# Fitting a helical minibinder to the mixed surface of MutT

This site on MutT, a Bacillales protein annotated as a DNA mismatch repair protein, poses two chemical problems at once. Its strands carry aromatic and aliphatic side chains, while the surrounding loops are rich in charges, mostly negative. A binder has to cover nonpolar surface without stranding polar groups away from water or a partner.

Target sequence: MYDWKGASALCMNEGRLLMVLQGKEEEEKRWSVPSGGLEIGETLSECCEREVWEETGYRVNAGKHLYTKWGCEGDISTTIQYYEVQLLGGKATLQDPDGLIHKIEWISFGELNDLPLCFPEDQSILEAYMSKKHNIL

Starting minibinder, 68 residues: MDADEVARRHRGGSSGALLMEYAELNRLKQEMEASGRASPEEIAEVERAQELIIALLEEFNRRRRAAQ

A model of the two together, with the target as the first chain:
Amino acid sequence: MYDWKGASALCMNEGRLLMVLQGKEEEEKRWSVPSGGLEIGETLSECCEREVWEETGYRVNAGKHLYTKWGCEGDISTTIQYYEVQLLGGKATLQDPDGLIHKIEWISFGELNDLPLCFPEDQSILEAYMSKKHNIL
Amino acid sequence: MDADEVARRHRGGSSGALLMEYAELNRLKQEMEASGRASPEEIAEVERAQELIIALLEEFNRRRRAAQ
């Protein structure tokens, strides 16, 4: 089984979670938090920050590691680290040259339940995280 | 999707893009097997594409380890 490592970003702003709608033009689009695979010469925290910028145009600082998701996709073993990130600046920018990112949205807790997710198992992770942050406000 | 097309799409691409393409091929293969309508040759083509993605991921990991 092949081993793949990546990071996902949990970025909250004013009670809403940063998410992207992605997929190929001809396929059903699905939502996820910004995420991607570890690249040469970077840490997983740096991977998380880079993916947020590449997919959304927002600049963030990766903070606390919150959760490790283990999984597989066929013959590929996956390990994904979820980081809380702090919004530093930037603005929503569709800058993915492959055309895979179609929307960048700040998603409310109520909206999350209606979204088709790229990774359905993330539902509980995202709900738990948003519930904690919602109570802080 | 044939292996040459996968290589062209992901030449110089990220390991995340490779994983997502692999996942799409895995879903396609599952649908083909469940329907019973796909020929063995069509299923084998999907499997060859998946094998190419694994080879690209293995090359990516080799390069990453060498840079540590």
């Amino acid at each position: 089984m092949y081993d793949w490592k990546g990071a996902s970003a949990l970025c909250m702003n004013e009670g809403r979670l940063l998410m992207v709608l992605q997929g190929k033009e001809e396929e059903e689009k699905r939502w996820s938090v910004p995420s991607g695979g570890l690249e040469i010469g970077e840490t997983l925290s740096e991977c998380c920050e880079r993916e947020v910028w590449e997919e959304t145009g927002y600049r963030v600082n990766a903070g606390k590691h919150l959760y490790t998701k283990w999984g597989c996709e066929g013959d590929i073993s996956t390990t994904i680290q979820y980081y809380e990130v702090q919004l530093l600046g930037g603005k929503a920018t569709l800058q993915d040259p492959d055309g895979l990112i179609h929307k960048i949205e700040w998603i409310s807790f109520g909206e999350l339940n209606d979204l088709p997710l790229c990774f359905p198992e993330d539902q509980s992770i995202l709900e738990a995280y948003m519930s904690k942050k919602h109570n802080i406000l | 999707m044939d292996a040459d097309e996968v290589a062209r799409r992901h030449r110089g691409g990220s390991s995340g893009a490779l994983l997502m393409e692999y996942a799409e091929l895995n879903r396609l293969k599952q649908e083909m097997e469940a329907s019973g309508r796909a020929s063995p040759e069509e299923i084998a083509e999907v499997e060859r594409a998946q094998e190419l993605i694994i080879a690209l991921l293995e090359e990516f990991n080799r390069r990453r380890r060498a840079a540590q």

Binder helix 2 initially lies against target W4, E73, I76 and T78, while helix 3 meets target Y2 and the loop from L38 to I40. All structures and binding effects here are computed, and none is an experimental measurement. Each step mutates the baseline, meaning the best design so far, and mutations always refer to the binder.

## The aromatic pair near the target's N-terminus

Step 1 makes S15->R in helix 2, and predicted affinity decreases. The serine hydrogen-bonds to target W4 through both backbone and side chain. The arginine variant cannot be placed reliably on the target, perhaps because so close an approach leaves little room for a long, charged group.

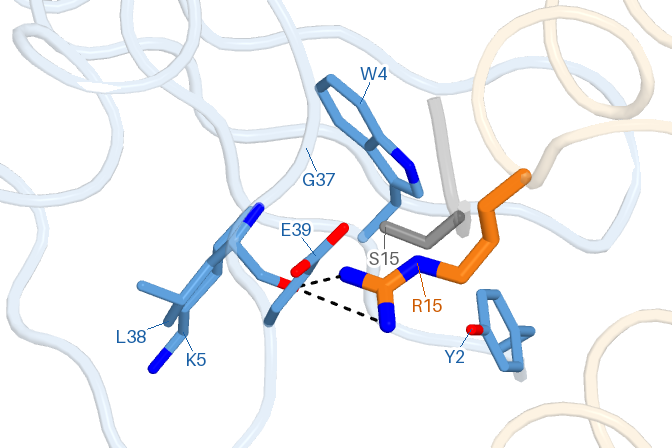
S15->R near target W4, G37 and L38, with the old side chain in gray, the new one in orange and target residues in blue. These views use one predicted model apiece and draw its polar contacts as dashes; the text goes by what most predictions agree on, which may be fewer bonds.

Step 2, L57->V in helix 3, is expected to give a weaker binder. Leucine rests against target Y2 and I76, and its backbone hydrogen-bonds to Y2. Valine is shorter and may not span that patch, although its placement is too uncertain to tell. The starting design remains the baseline.

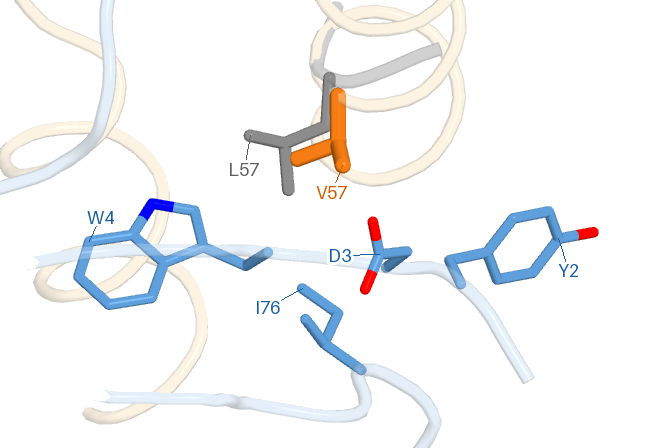
L57->V beside target Y2, W4 and I76.

## The charged loops

Step 3 combines E24->R in helix 2 with R64->Q in helix 3, and the modelled interface improves. Binder position 24 gives up a salt bridge to target K24 and now sets a like charge beside it, but escapes repulsion from target E27. At position 64, glutamine keeps the contact with target I40 and loses L38. These contacts do not readily explain the gain, and neither mutation can be credited alone. Both enter the baseline.

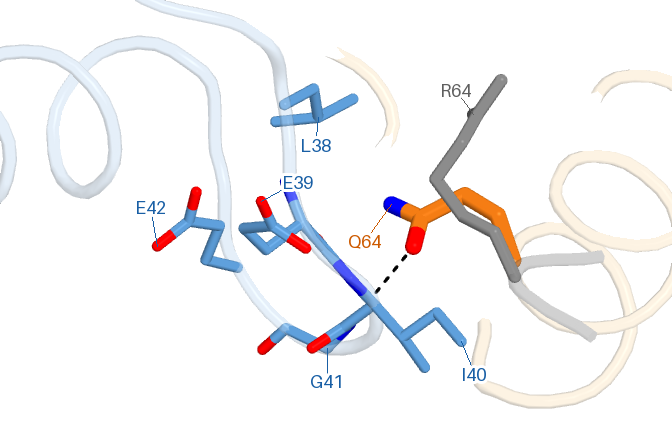
R64->Q beside target L38, E39 and I40.

## The strands and their edges

With L57->R in step 4, predicted affinity falls sharply. In this baseline, leucine packs against target Y2 and keeps its backbone hydrogen bond there. The arginine variant has no dependable binding mode, plausibly because burying a charge in this nonpolar spot is costly.

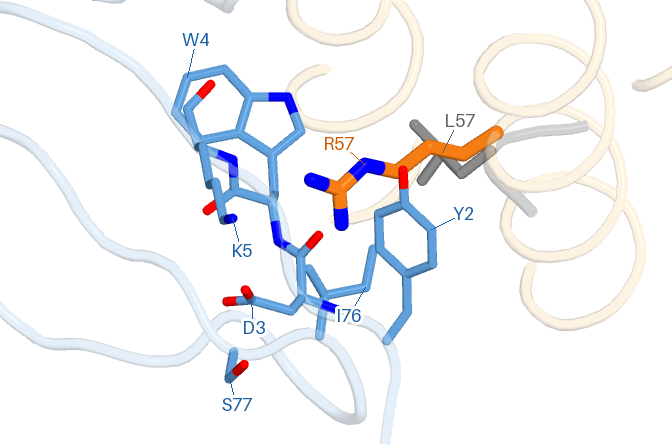
L57->R laid onto the baseline pose, near target Y2, W4 and I76.

Step 5 pairs S14->F, in the loop before helix 2, with L57->M, and the result is expected to be a much weaker binder. Binder S14 only grazes target E39, whereas L57 sits against target Y2. Both replacements are hydrophobic, but the complex becomes uncertain, and this step alone cannot divide the blame.

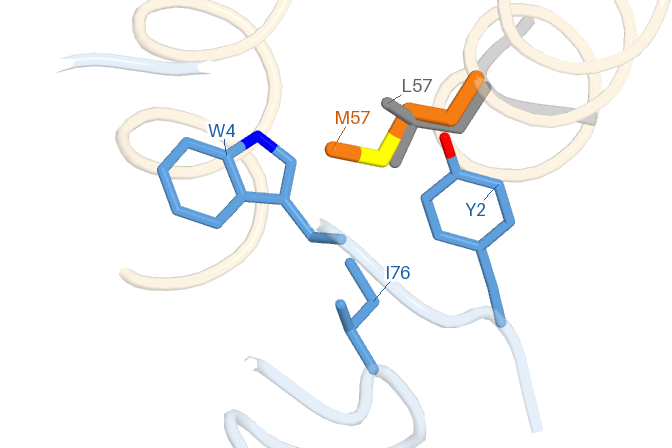
L57->M with target Y2, W4 and I76.

Step 6 introduces S15->K and Q64->H, and the modelled interface deteriorates greatly. In the baseline, serine hydrogen-bonds to target W4 and the backbone of L38, while glutamine touches target I40. No trustworthy arrangement emerges for the variant. Lysine may crowd position 15, as proposed for arginine, though histidine could contribute.

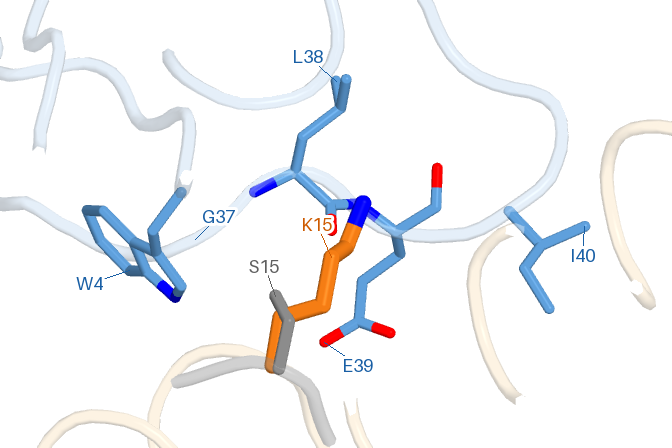
S15->K laid onto the baseline pose, near target W4, L38 and E39.

Y22->G in helix 2, step 7, brings a large drop in predicted affinity. The tyrosine covers target E73, G74 and I76 and hydrogen-bonds to the backbone of D75. Glycine has no side chain to do either job and tends to loosen helices. Either effect could explain why the binder no longer settles into a clear position.

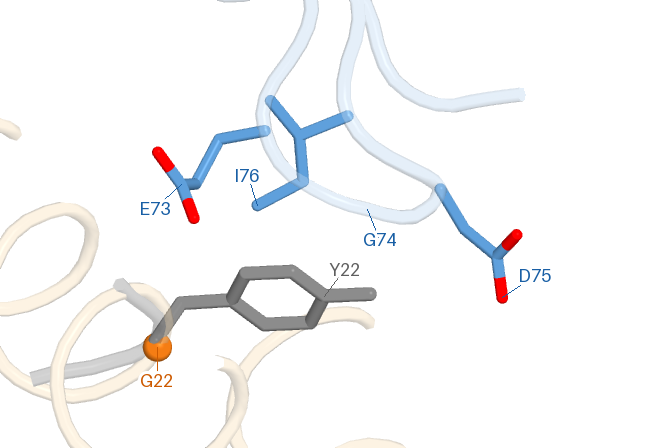
Y22->G laid onto the baseline pose, beside target E73, G74, D75 and I76.

Step 8 makes S14->F alone, and predicted affinity decreases. Where serine brushes target E39, phenylalanine finds no lasting partner. The binder shifts: its S15 exchanges a hydrogen bond to the target L38 backbone for one to W4, and its F60 leaves L38. The loss is smaller than in step 5, suggesting that L57->M adds harm of its own there.

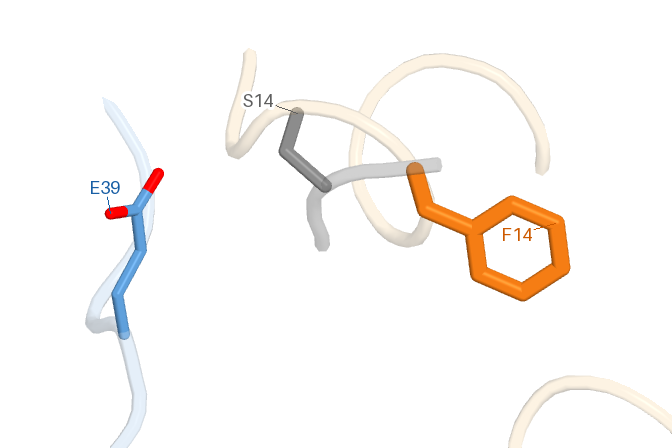
S14->F near target E39.

In step 9, L57->A is expected to make a far weaker binder. A methyl group can replace little of leucine's packing against target Y2, and the variant lacks a convincing fit. Alanine could still form the backbone hydrogen bond, so the side chain itself seems to matter. The baseline is still that of step 3.

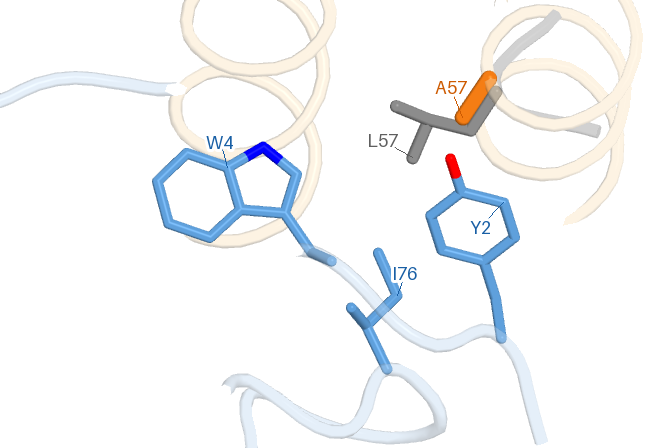
L57->A laid onto the baseline pose, with target Y2, W4 and I76.

## Along binder helix 2

Step 10 makes G16->Y near the start of helix 2, and predicted affinity increases greatly. Glycine scarcely reaches target W4, while tyrosine lies against W4, Q22, S35 and G36 and hydrogen-bonds to Q22. The ring probably fills vacant space while offering a hydroxyl to its polar lining.

Nearby, the backbone of binder S14 gains a hydrogen bond to target D98, and binder M20 meets target F119. Binder S15 gains a bond to target W4, although both it and binder F60 lose contacts with target L38. The mutation joins the baseline.

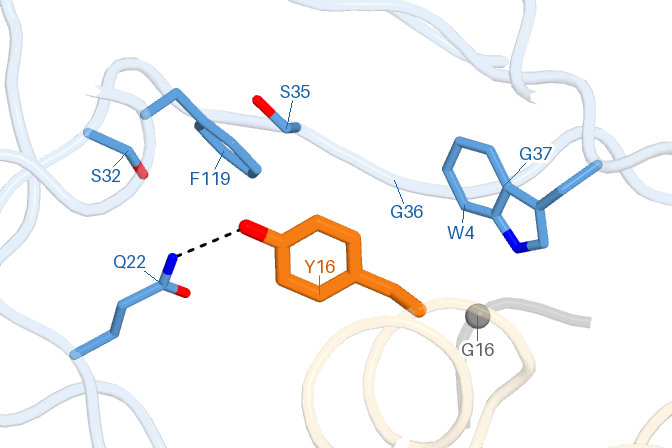
G16->Y among target W4, Q22, S35 and G36.

After R24->Q in step 11, the modelled interface deteriorates markedly. In the current baseline, arginine forms a salt bridge with target E27 despite lying near target K24. Neutral glutamine hardly contacts E27. In helix 1, binder H10 also loses its hydrogen bond to target K24, and binder R9 moves near that like charge. The lost ion pair is a likely part of the cost.

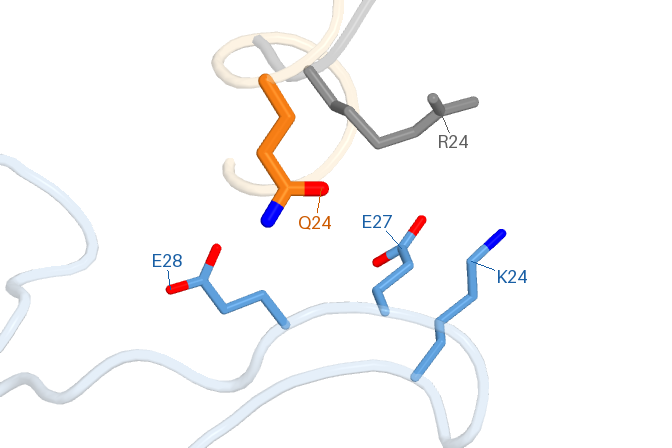
R24->Q near target K24, E27 and E28.

## Where both helices meet the strands

Step 12 combines L19->K with L57->Y, and predicted affinity decreases steeply. Binder L19, in helix 2, nestles among target W4, I76 and T78, while binder L57 meets target Y2. The variant's position is unresolved. Charge in the first patch and extra bulk in the second are both plausible causes.

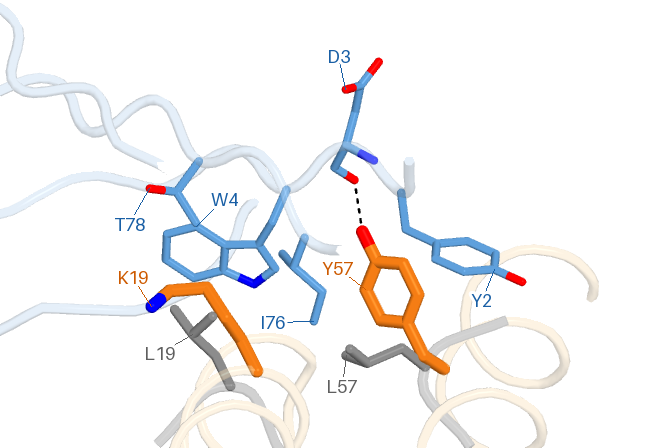
L19->K and L57->Y with target Y2, W4, I76 and T78.

S15->W and M20->V together, in step 13, are expected to give a much weaker binder. The baseline serine bonds to target W4, and the methionine reaches target C118 and F119. Tryptophan may be too large and valine too short, but no reliable complex supports either explanation.

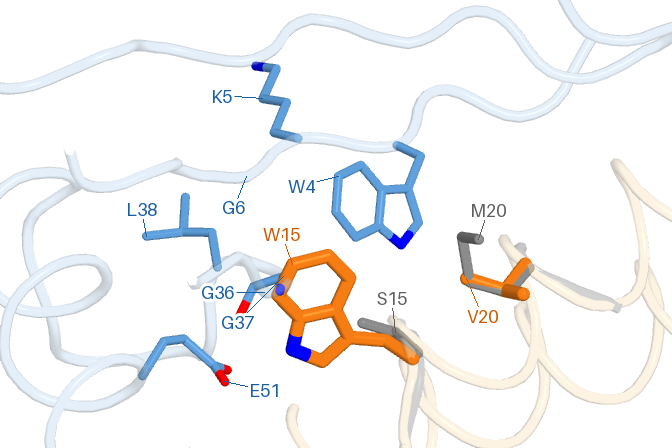
S15->W and M20->V laid onto the baseline pose, near target W4, G36, G37 and L38.

Step 14, E58->Q in helix 3, leaves predicted affinity about the same. Both side chains lean on target Y2, so this contact appears to depend more on their shared shape than on charge. The baseline keeps glutamate.

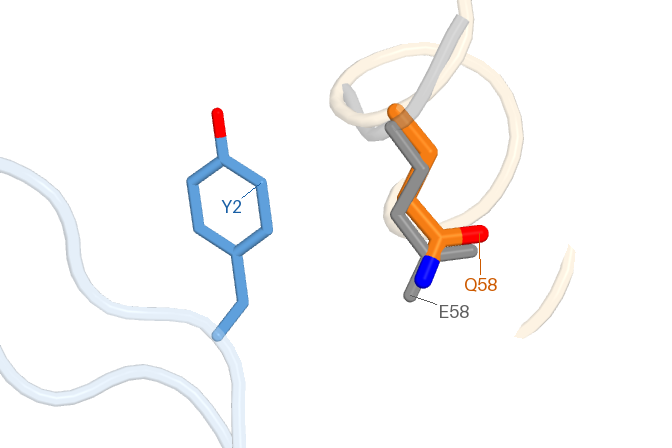
E58->Q beside target Y2.

Step 15 brings Y16->H together with L57->K, and the modelled interface deteriorates severely. Histidine is shorter than the tyrosine that reaches target Q22, and lysine puts a charge where leucine meets target Y2. The variant cannot be positioned with confidence, and either mutation could be responsible.

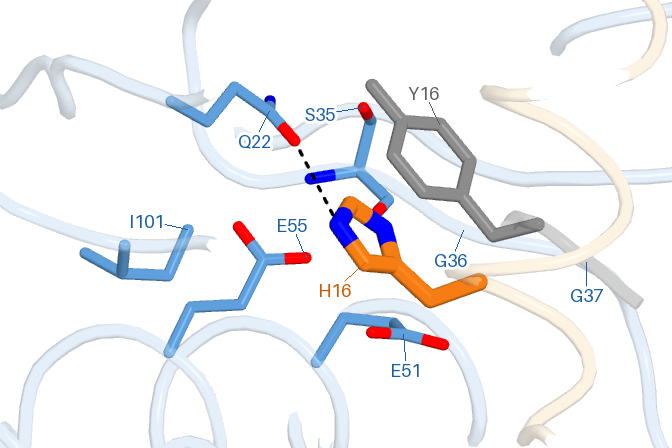
Y16->H near target Q22, S35 and G36.

With S15->I and Y22->I in step 16, predicted affinity is far lower. Isoleucine's side chain can reproduce neither serine's hydrogen bond to target W4 nor tyrosine's to the target D75 backbone. The binding mode becomes uncertain, and the two effects cannot be separated.

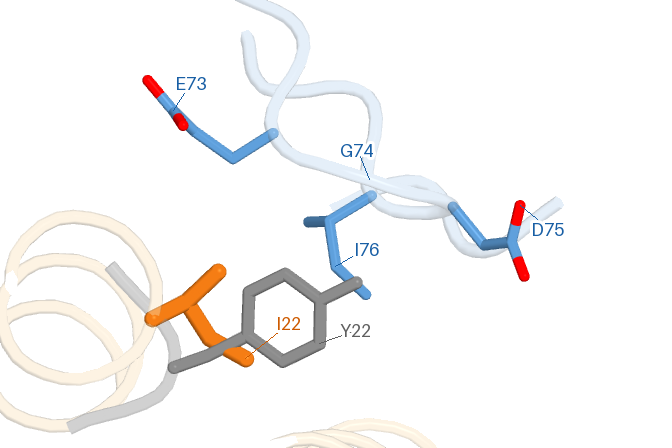
Y22->I beside target E73, G74, D75 and I76.

Step 17 makes L57->I, which is expected to yield a far weaker binder. Isoleucine touches target I76 but loses both the packing and the backbone hydrogen bond with target Y2. Farther away, binder Y16 and M20 stop packing against target Q22 and F119, respectively. New contacts from binder I54 to target Y2 and from binder N61 to the target D3 backbone do not compensate. Because leucine and isoleucine are isomers, the likely issue is where the side chain branches.

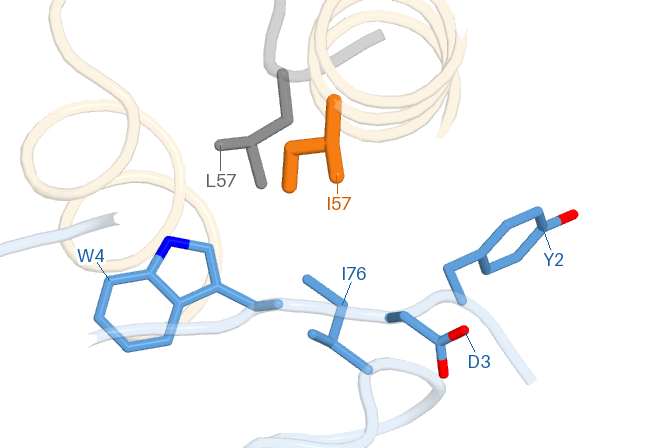
L57->I with target Y2, D3, W4 and I76.

## Around target E73

In step 18, A23->I in helix 2 increases predicted affinity. Both residues contact target E73, but isoleucine may cover more of the glutamate's nonpolar stem. One turn along the helix, binder R27 gains a salt bridge to the same E73, while binder S15 loses its side-chain bond to target W4. The mutation is carried forward.

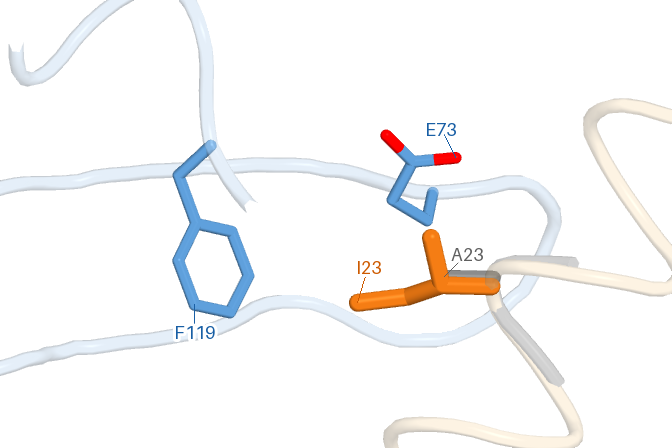
A23->I near target E73 and F119.

## Target Q22 and the I40 loop

Step 19 applies Y16->G and Q64->R, restoring two starting residues, and the modelled interface deteriorates. Glycine gives up the contacts with target Q22, S35 and G36 and only skims W4. Arginine keeps glutamine's packing against target E39 and I40, trading a hydrogen bond to the I40 backbone for a salt bridge with E39. Step 10 points to the missing tyrosine as the likely cause, though arginine's own effect is not isolated. Neither mutation is kept.

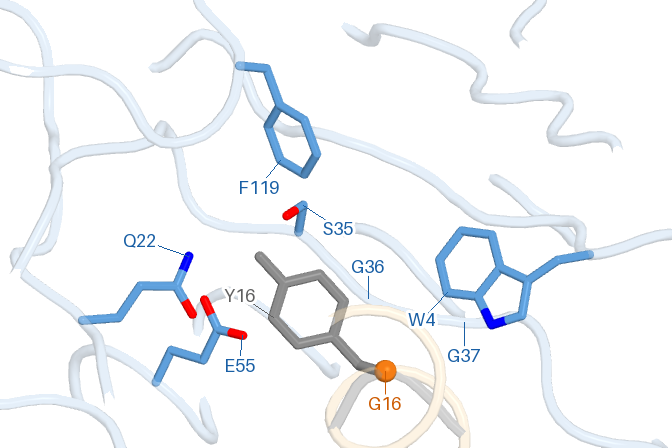
Y16->G among target W4, Q22, S35 and G36.

## The interface as a whole

The best design is that of step 18, carrying G16->Y, A23->I, E24->R and R64->Q. It is expected to be a much stronger binder than the start, and its interface is modelled with confidence.

Final sequence: MDADEVARRHRGGSSYALLMEYIRLNRLKQEMEASGRASPEEIAEVERAQELIIALLEEFNRRQRAAQ

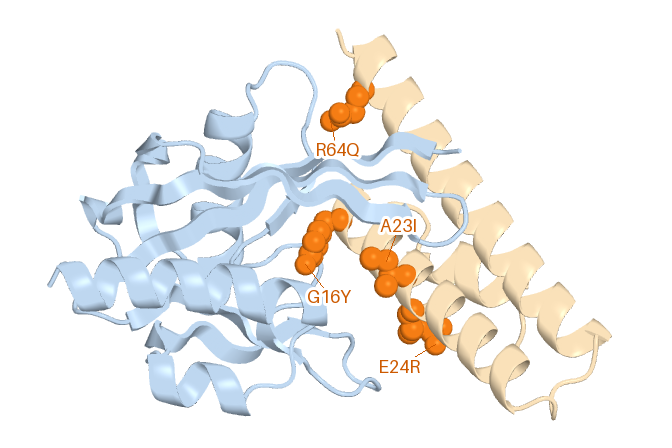
The final complex, with the target in pale blue, the binder in pale orange and side chains that differ from the start as orange spheres.

On the target's strands, the predictions favor closely matched shapes. They prefer tyrosine at binder position 16, packing on target W4 and bonding to Q22, and tyrosine at binder position 22, beside target D75 and I76. Leucine at position 57, against target Y2, outranks every replacement tried. A small serine is favored at position 15, where the backbone approaches target W4. Binder L19 and M20 add nonpolar contacts, though each is changed only alongside another mutation.

Around this center, the predictions favor arginine at binder position 24, facing target E27, and isoleucine over alanine at position 23, against target E73. Position 58 accepts glutamate or glutamine, and the separate value of glutamine at 64 remains unknown. The changes to avoid, by these predictions, are bulky residues at 14 and 15, removal of either tyrosine ring, loss of the positive charge at 24, and any of the tested changes in size, charge or branching at 57.